Designing a minibinder against an anti-sigma factor antagonist

The target is an anti-sigma factor antagonist from Streptomycetaceae, possibly one domain of the full protein. Its site combines a largely hydrophobic helical patch (Val96, Arg99, Val100, Ile103, Thr104), a polar helix start (Ser68, Thr69), and loops carrying Arg13, Glu32, Asp34, His35, His36 and the stretch from Glu64 to Asp67.

Target sequence: MDRGVVGTTGRDRLSVAVQQQGHCAIFTPAGELDHHTAELLREPMERSVDEGCTKLVVDCSKLEFCDSTGLNVLLGARLKAEAAGGGVHLAGLRPVVARVFEITGAEAVFTVHDTLAEALAG

Starting binder, 93 residues: SKERLIELYKIMKGLLEKVLNGEDFDYEEAVDVAAYILLLLGPSEVMYAIDIMRSALYRAYKRGKYIPEPDDEFTLEEMIEIMDELIEEAKNN

Backbone model:
Amino acid sequence: MDRGVVGTTGRDRLSVAVQQQGHCAIFTPAGELDHHTAELLREPMERSVDEGCTKLVVDCSKLEFCDSTGLNVLLGARLKAEAAGGGVHLAGLRPVVARVFEITGAEAVFTVHDTLAEALAG
Amino acid sequence: SKERLIELYKIMKGLLEKVLNGEDFDYEEAVDVAAYILLLLGPSEVMYAIDIMRSALYRAYKRGKYIPEPDDEFTLEEMIEIMDELIEEAKNN
């Protein structure tokens, strides 16, 4: 059974849809990932690793804004997933978010794909 | 370098001033300037303030004008004051 959409607790600036396909968990953040909303993504990603998912895929095609707190959520999830023998894949970064990742060097830290389909196929 | 960081801070301040005055601004420039500031700073408490300013500039860009929200940590005027403080600190260190 799909665990459903992880809703906001007082903020509508970010929603995170979670879907599981085998050992792969897919997270679709939509909106603004920042210090107000970061836990909405952090908690389900960490829980998925704790529950045995080893490949975490973040569909970033609806991610409109990501600050340093948002980046740290992704980095923390990567560390946790890799410790469990898996990893984190990012797909479909929008140009303005991708530009920040490029300038700061974050792009080199993650496995980044142009599309969700590519991230799922490996 | 210190000189490059001061230059970036001044550009960021100018972008915030345009938003305060209801003027159009170059959002692609805002994205680049903020990212280069974060790169030069590394992990620091200043990073938090820069992130808040990035969010403000993004929302102003998205909406075509800045609309304060109840949970905003800083007003635009306070953000500009922070930029002045950062510029002065960088010149003295």
């Amino acid at each position: 059974m799909d665990r459903g959409v992880v809703g906001t607790t007082g903020r509508d600036r970010l929603s995170v849809a979670v879907q599981q396909q085998g050992h792969c968990a897919i997270f679709t953040p939509a909106g603004e990932l920042d210090h107000h909303t970061a836990e909405l993504l952090r908690e389900p990603m960490e829980r998925s690793v704790d529950e045995g998912c080893t490949k975490l895929v973040v569909d970033c095609s609806k991610l409109e804004f990501c600050d340093s707190t948002g980046l740290n959520v992704l980095l923390g999830a990567r560390l946790k997933a890799e410790a469990a023998g898996g990893g984190v894949h990012l797909a479909g970064l929008r140009p303005v978010v991708a530009r920040v990742f490029e300038i700061t060097g974050a792009e080199a830290v993650f496995t980044v794909h142009d599309t969700l389909a590519e991230a799922l196929a490996g | 370098s210190k000189e490059r960081l001061i230059e970036l801070y001044k550009i960021m301040k100018g972008l915030l001033e345009k938003v305060l005055n209801g003027e159009d601004f170059d959002y692609e420039e805002a994205v680049d300037v903020a990212a280069y500031i974060l790169l030069l700073l590394g992990p620091s408490e200043v990073m938090y303030a820069i992130d808040i300013m990035r969010s403000a500039l993004y929302r102003a860009y998205k909406r075509g004008k800045y609309i304060p929200e109840p949970d905003d940590e800083f007003t635009l005027e306070e953000m500009i004051e922070i930029m002045d403080e950062l510029i002065e600190e960088a010149k003295n260190n």

The binder lays its second helix on the hydrophobic patch and its third along the loops and Ser68. Each step mutates the reference, meaning the best design so far. All structures and binding effects here are computed rather than measured, and may be mistaken.

The first step is A30L, in the binder's second helix, and predicted binding is much weaker. Neither side chain holds a contact with the target. Elsewhere, binder Leu38 and Ile52 gain packing while Met47 leaves target Ser68. The leucine may disturb the binder's own packing, but the contacts do not explain the loss.

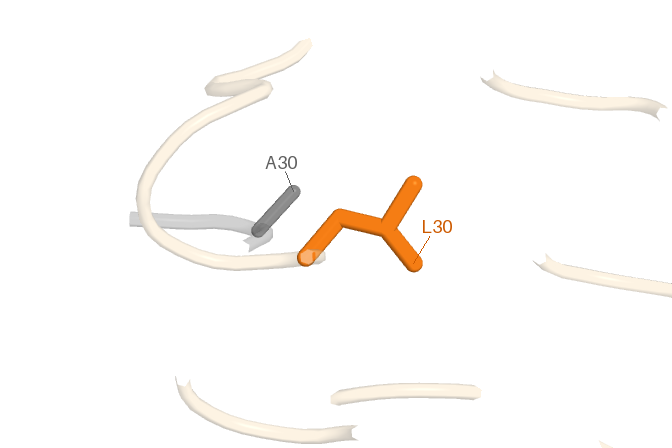
A30L, with no target residue near enough to draw; in all close-ups the old side chain is gray, the new one orange and target residues blue. The close-ups each come from a single predicted structure, whose polar contacts are dashed; a bond that most other predictions lack is treated as absent in the text.

L38H/M47H/Y58R, spanning the second and third helices, is expected to reduce affinity sharply. The complex can no longer be modelled reliably. In the reference, binder Leu38 and Met47 lie by target Ser68, while Tyr58 rests on target Glu32, Glu64 and Phe65 and hydrogen-bonds to Glu64. All the replacements are more polar, and any could be responsible.

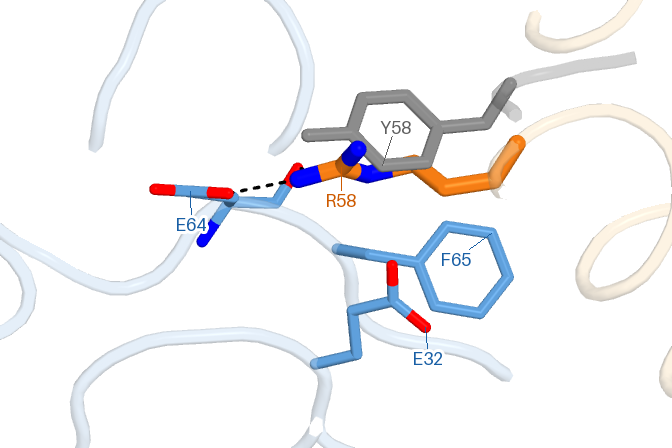
Y58R with target Glu32, Glu64 and Phe65.

With V31G/L39F, both in the second helix, the predicted effect is strongly negative, and the binder's placement becomes uncertain. Its Val31 had packed against target Val96 and Arg99, and its Leu39 had grazed Ile103 and Thr104. Glycine removes packing and favors helices poorly, while phenylalanine adds bulk, so either could hurt.

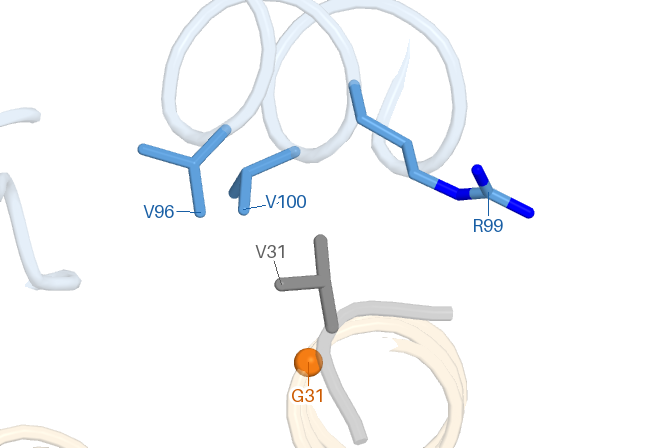
V31G with target Val96, Arg99 and Val100.

Next comes L39Y/E69K, and the modelled interface deteriorates. The binder docks differently, with its Tyr39 on target Phe65, away from Ile103 and Thr104. The charge reversal in the loop after its third helix also removes a salt bridge to target Arg13. The two effects cannot be separated.

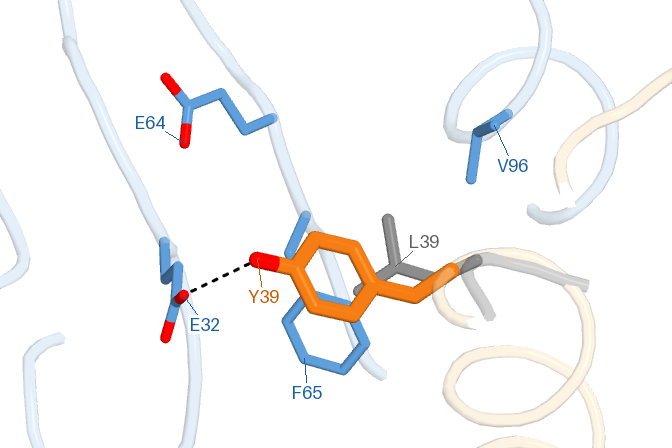
L39Y, with the old binder laid onto the new pose, beside target Glu32, Glu64, Phe65 and Val96.

L38M alone leaves predicted binding about the same. Where leucine only brushed target Ser68, the longer, flexible methionine packs against Ser68 and Thr104. Extra contact does not guarantee a gain, and the starting design remains the reference.

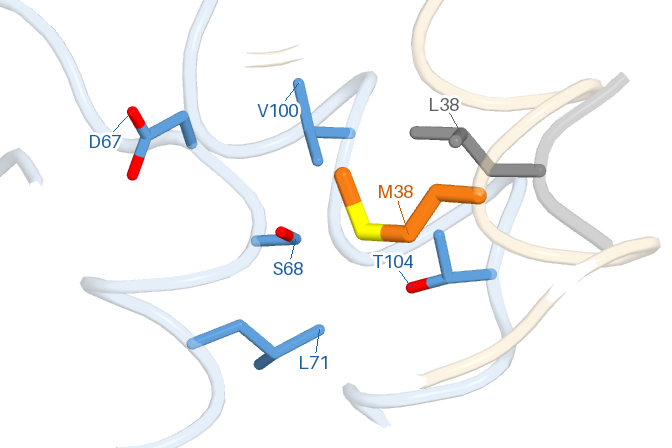
L38M with target Asp67, Ser68, Leu71, Val100 and Thr104.

L38M/M53A/A90V is expected to enhance affinity and becomes the reference. Binder Met38 again reaches target Ser68 and Thr104, while positions 53 and 90, in the third and fourth helices, make no lasting target contact. Binder Leu39 now packs on target Thr104, and Asp51 adds hydrogen bonds to the backbone and side chain of target Thr69, although some packing on Arg99, Glu64 and Phe65 is lost. Since L38M alone was neutral, the other mutations probably contribute, perhaps by adjusting how the helices sit.

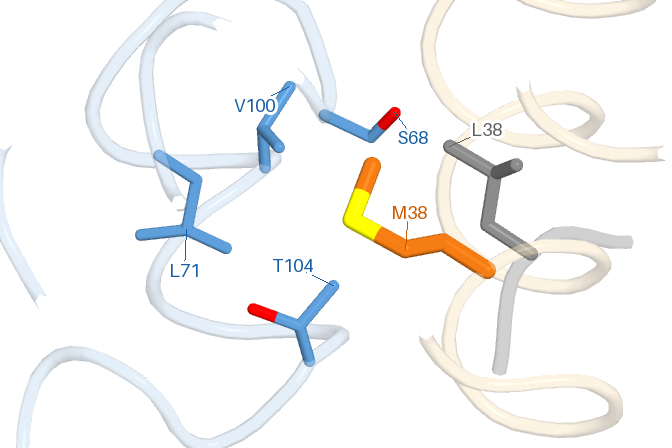
L38M with target Ser68, Leu71, Val100 and Thr104.

D32E/A35P, in the second helix, is predicted to diminish binding greatly. The binder's new glutamate keeps the salt bridge to target Arg99, and its proline still touches Val100 and Ile103. However, binder Met38 and Leu39 both leave target Thr104, with Met38 gaining Leu71. Proline lacks the backbone NH that a helix relies on, making distortion a plausible cause.

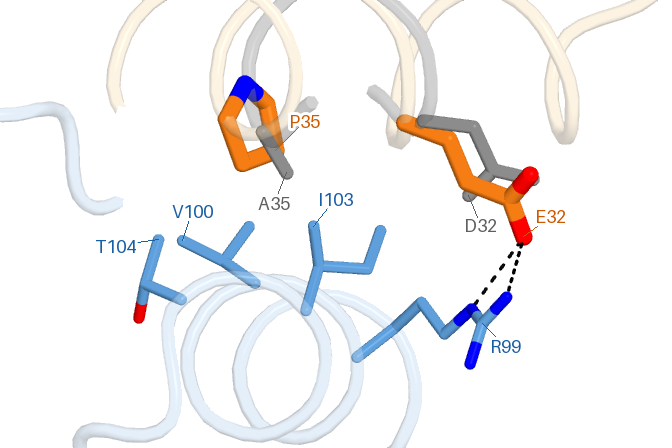
A35P and D32E with target Arg99, Val100, Ile103 and Thr104.

After L39A/Y48Q/E69Q, predicted binding is essentially unchanged, so the reference stays. The binder gives up packing on target Thr104 from position 39, packing on His35 from position 48 in the third helix, and the Arg13 salt bridge from position 69. Binder Glu73 picks up a hydrogen bond and packing with target His35. The lost contacts appear dispensable or replaceable.

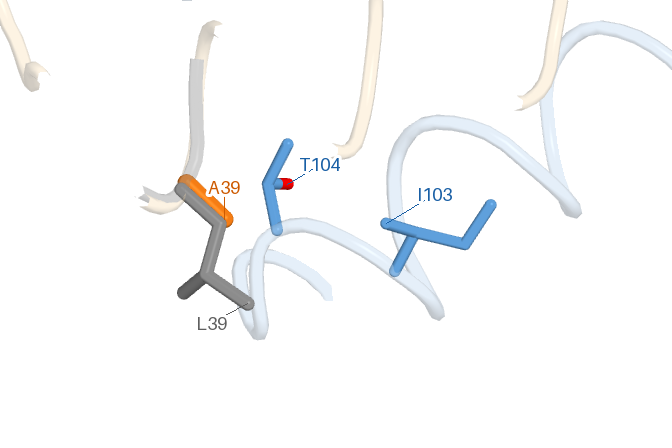
L39A with target Ile103 and Thr104.

D51L, in the third helix, makes predicted binding far weaker, and no dependable binding arrangement emerges. Binder Asp51 sits near the like charge of target Asp67, which might look like a flaw. Yet it hydrogen-bonds to the backbones and side chains of target Ser68 and Thr69. A carboxylate suits the start of a helix, where backbone NH groups need partners, and leucine cannot supply those bonds.

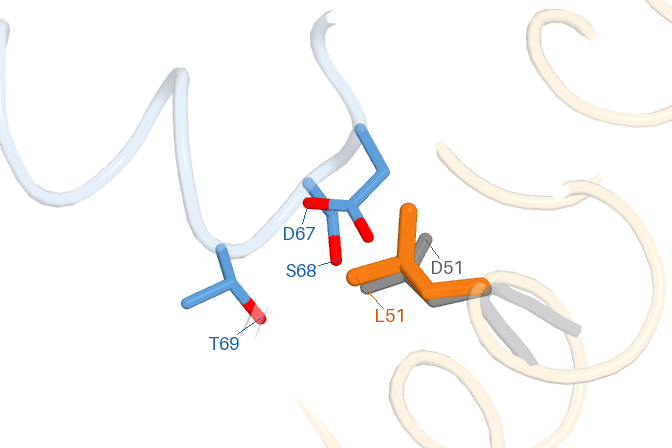
D51L, laid onto the earlier design's pose, with target Asp67, Ser68 and Thr69.

For D32K/D51A, the predicted effect is also severely negative, with the binder's position unresolved. Alanine removes the same hydrogen bonds, and lysine puts a positive charge where the binder paired with target Arg99. Losing Asp51 may be enough, so the cost of the charge reversal is unknown.

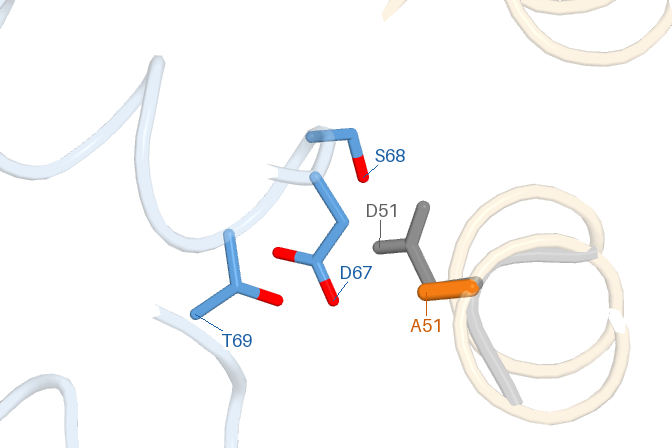
D51A, laid onto the earlier design's pose, with target Asp67, Ser68 and Thr69.

With A35F/R59F, the modelled interface deteriorates badly. Binder Phe35 adds target Val96 and Arg99 to the alanine's partners, Val100 and Ile103. In the third helix, Phe59 trades an unfavorable approach to target Arg13 for packing on Glu32, Asp34 and Phe65. But the binder shifts: its Val31 leaves target Val96, and its Asp32 and Tyr36 leave Ile103. The rings seem to gain contacts at their neighbors' expense.

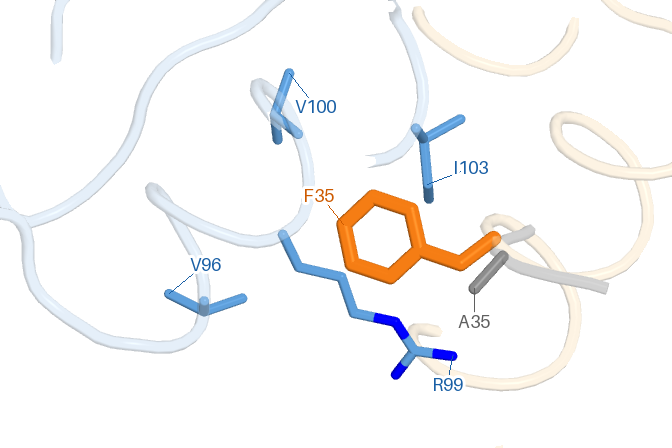
A35F, with the old binder laid onto the new pose, beside target Val96, Arg99, Val100 and Ile103.

A35R/Y36V/L39M, all in the second helix, is expected to reduce affinity drastically, and no trustworthy complex results. These positions had covered target Val100, Ile103 and Thr104. Arginine brings charge to a hydrophobic surface near target Arg99, and valine has less reach than tyrosine. Both are plausible costs, though neither is isolated.

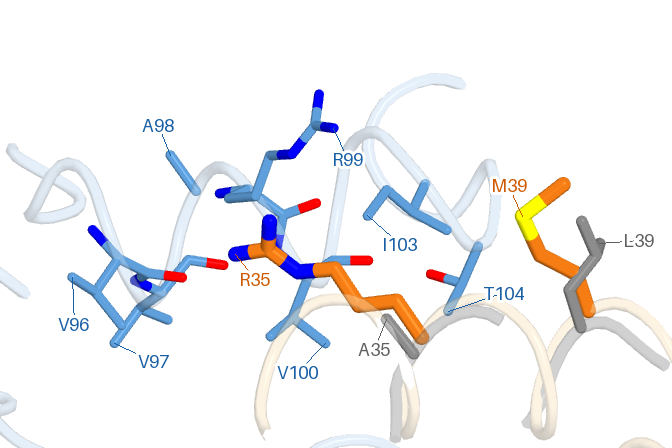
A35R and L39M, laid onto the earlier design's pose, with target Val96 through Val100, Ile103 and Thr104.

A35T/I52L/D71A gives weaker predicted binding. Binder Thr35 retains target Val100 and Ile103, while position 52 in the third helix loses a faint touch on His35. In the binder's loop, Ala71 touches target Thr9 but forfeits the Arg13 salt bridge and His36 packing. Binder Met38 also leaves target Thr104, and Asp51 loses its bonds to Thr69, so the cost may be spread around.

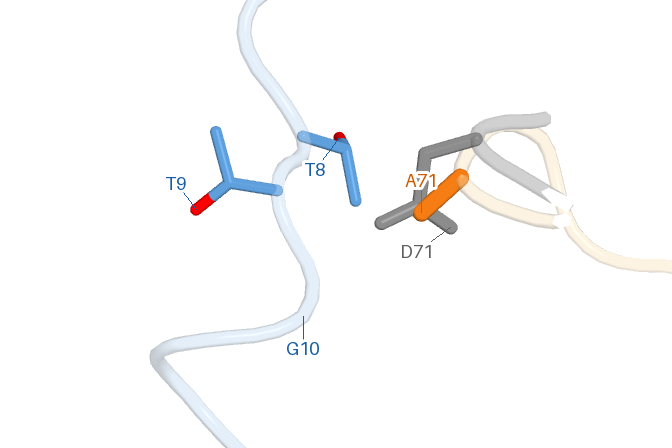
D71A, with the old binder laid onto the new pose, beside target Thr8, Thr9 and Gly10.

Y27Q/V33A, in the second helix, is predicted to boost binding and is carried forward. Binder Tyr27 only skimmed target Phe65 and Val96, glutamine skims just Val96, and position 33 has no persistent contact either way. Binder Val31 regains target Arg99, while Ala35 loses Val100 and Arg54 loses a hydrogen bond to the Cys66 backbone. These contacts offer no clear explanation for the gain.

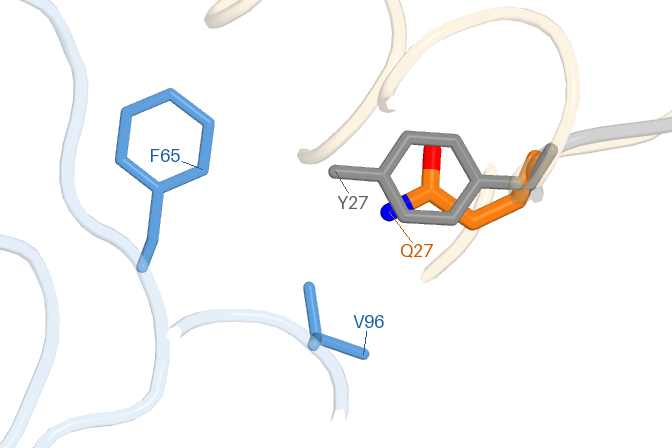
Y27Q with target Phe65 and Val96.

K62M, in the third helix, has a roughly neutral predicted effect and is not kept. The lysine's salt bridges to target Glu32 and Glu64 vanish, while binder Arg54 recovers its bond to target Cys66. Salt bridges exposed to water often contribute little, which may apply here.

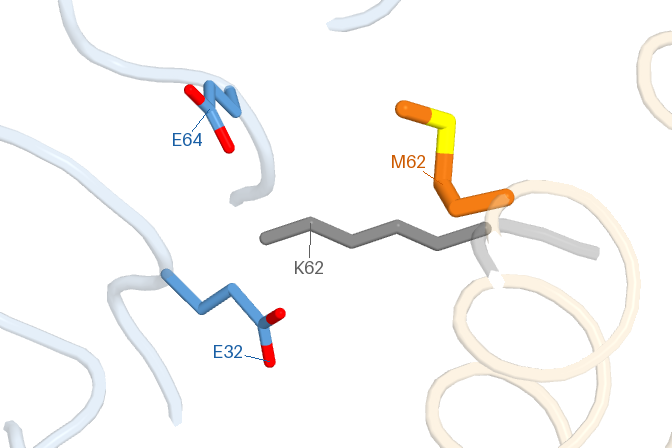
K62M with target Glu32 and Glu64.

A35W/R54Y/R63N is expected to leave affinity about where it was, and the reference stands. Binder Trp35 extends from target Ile103 to Asp67, Ser68, Leu71, Val100 and Thr104, so size alone cannot explain the earlier losses involving this position. In the third helix, Tyr54 adds target Asp67 to Phe65, while position 63 stays out of contact. Binder Asp32 leaves target Ile103 and Met38 leaves Thr104, so gains and losses may cancel.

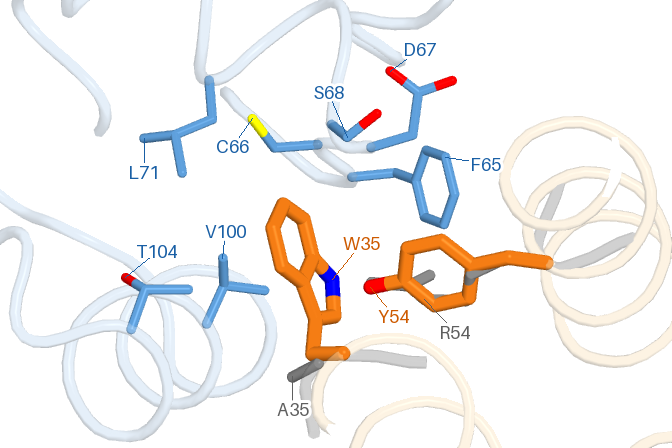
A35W and R54Y with target Phe65, Cys66, Asp67, Ser68, Leu71, Val100 and Thr104.

R59G makes no appreciable difference to predicted binding and is set aside. It removes a positive charge near target Arg13, and binder Asp71 loses a hydrogen bond to the target's Gly10 backbone. Either the repulsion is minor, or the cost of glycine in a helix offsets the relief.

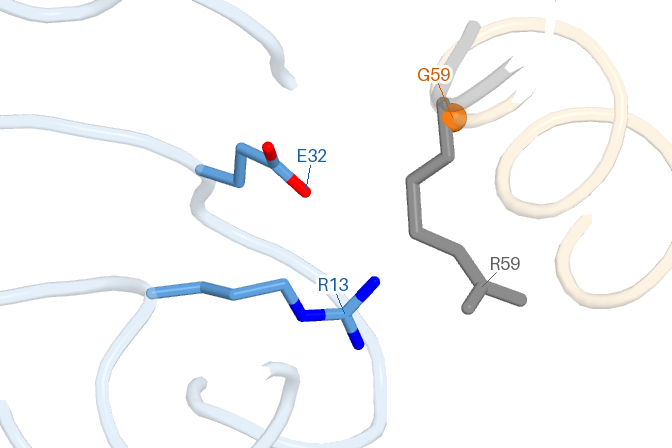
R59G with target Arg13 and Glu32.

With V31T/D32E/R59G, the modelled interface holds level, and the reference is retained. Binder Thr31 lets go of target Arg99 and only grazes Val96 and Val100, while Gly59 behaves as before. The glutamate preserves the Arg99 salt bridge and Ile103 packing. Its tolerance here points to proline as the likelier problem in D32E/A35P.

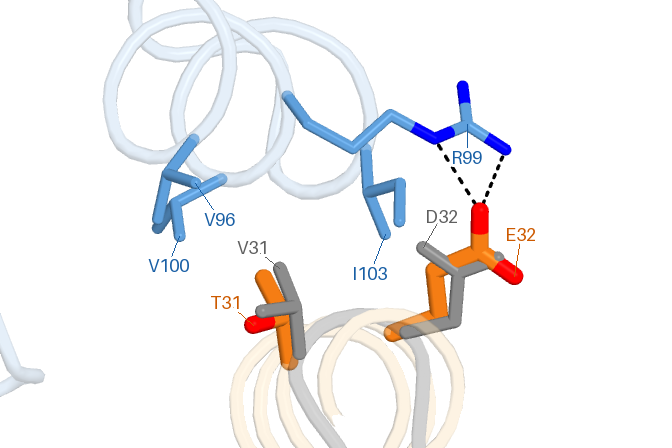
D32E and V31T with target Val96, Arg99, Val100 and Ile103.

R54F gives stronger predicted binding and becomes the reference. Arginine packed on target Phe65, and phenylalanine packs on both Phe65 and Asp67. Binder Met38 also gains target Asp67 and Val100, and Ser55 hydrogen-bonds to Asp34, though Asp71 loses its bond to Gly10. A nonpolar ring probably complements target Phe65 better than a flexible, charged chain. Tyrosine made similar contacts, but its companion mutations obscure its effect.

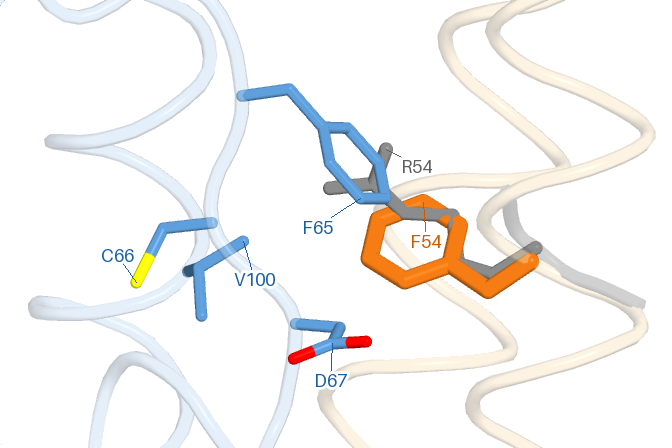
R54F with target Phe65, Cys66, Asp67 and Val100.

The best design therefore carries Y27Q/V33A/L38M/M53A/R54F/A90V. Its predicted binding is much stronger than that of the start, and its interface is modelled with confidence.

Final binder: SKERLIELYKIMKGLLEKVLNGEDFDQEEAVDAAAYIMLLLGPSEVMYAIDIAFSALYRAYKRGKYIPEPDDEFTLEEMIEIMDELIEEVKNN

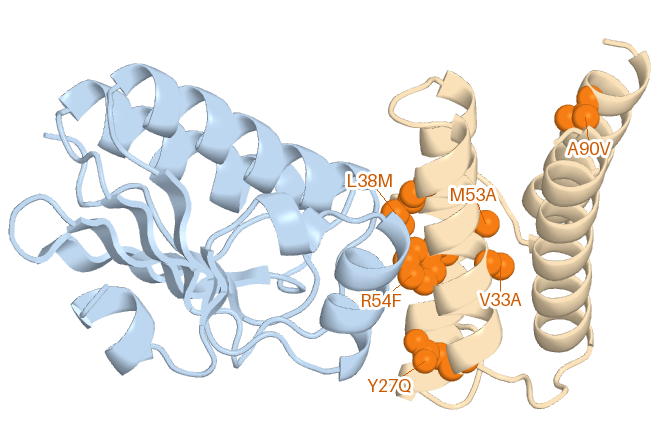
The whole final complex, with the target pale blue, the binder pale orange and side chains that differ from the start as orange spheres.

The predictions favor an aspartate at binder position 51, hydrogen-bonding to target Ser68 and Thr69, and phenylalanine at 54, against target Phe65 and Asp67. Binder Tyr58 covers the same loop, although it was never changed alone. Over the target's hydrophobic patch, the favored binder has an intact second helix with Val31, an acidic residue at 32 facing target Arg99, Ala35 and Tyr36 against target Ile103, and a flexible Met38 spanning target Ser68, Val100 and Thr104. The salt bridges from binder positions 62 and 69 appear optional.

The predictions argue against a nonpolar residue at binder position 51 and against leucine at 30. With less certainty, because these came in combinations, they disfavor glycine at 31, proline or arginine at 35, and aromatic rings at 39. They also suggest attention to residues with little target contact, since such mutations accompany both gains and losses in modelled binding.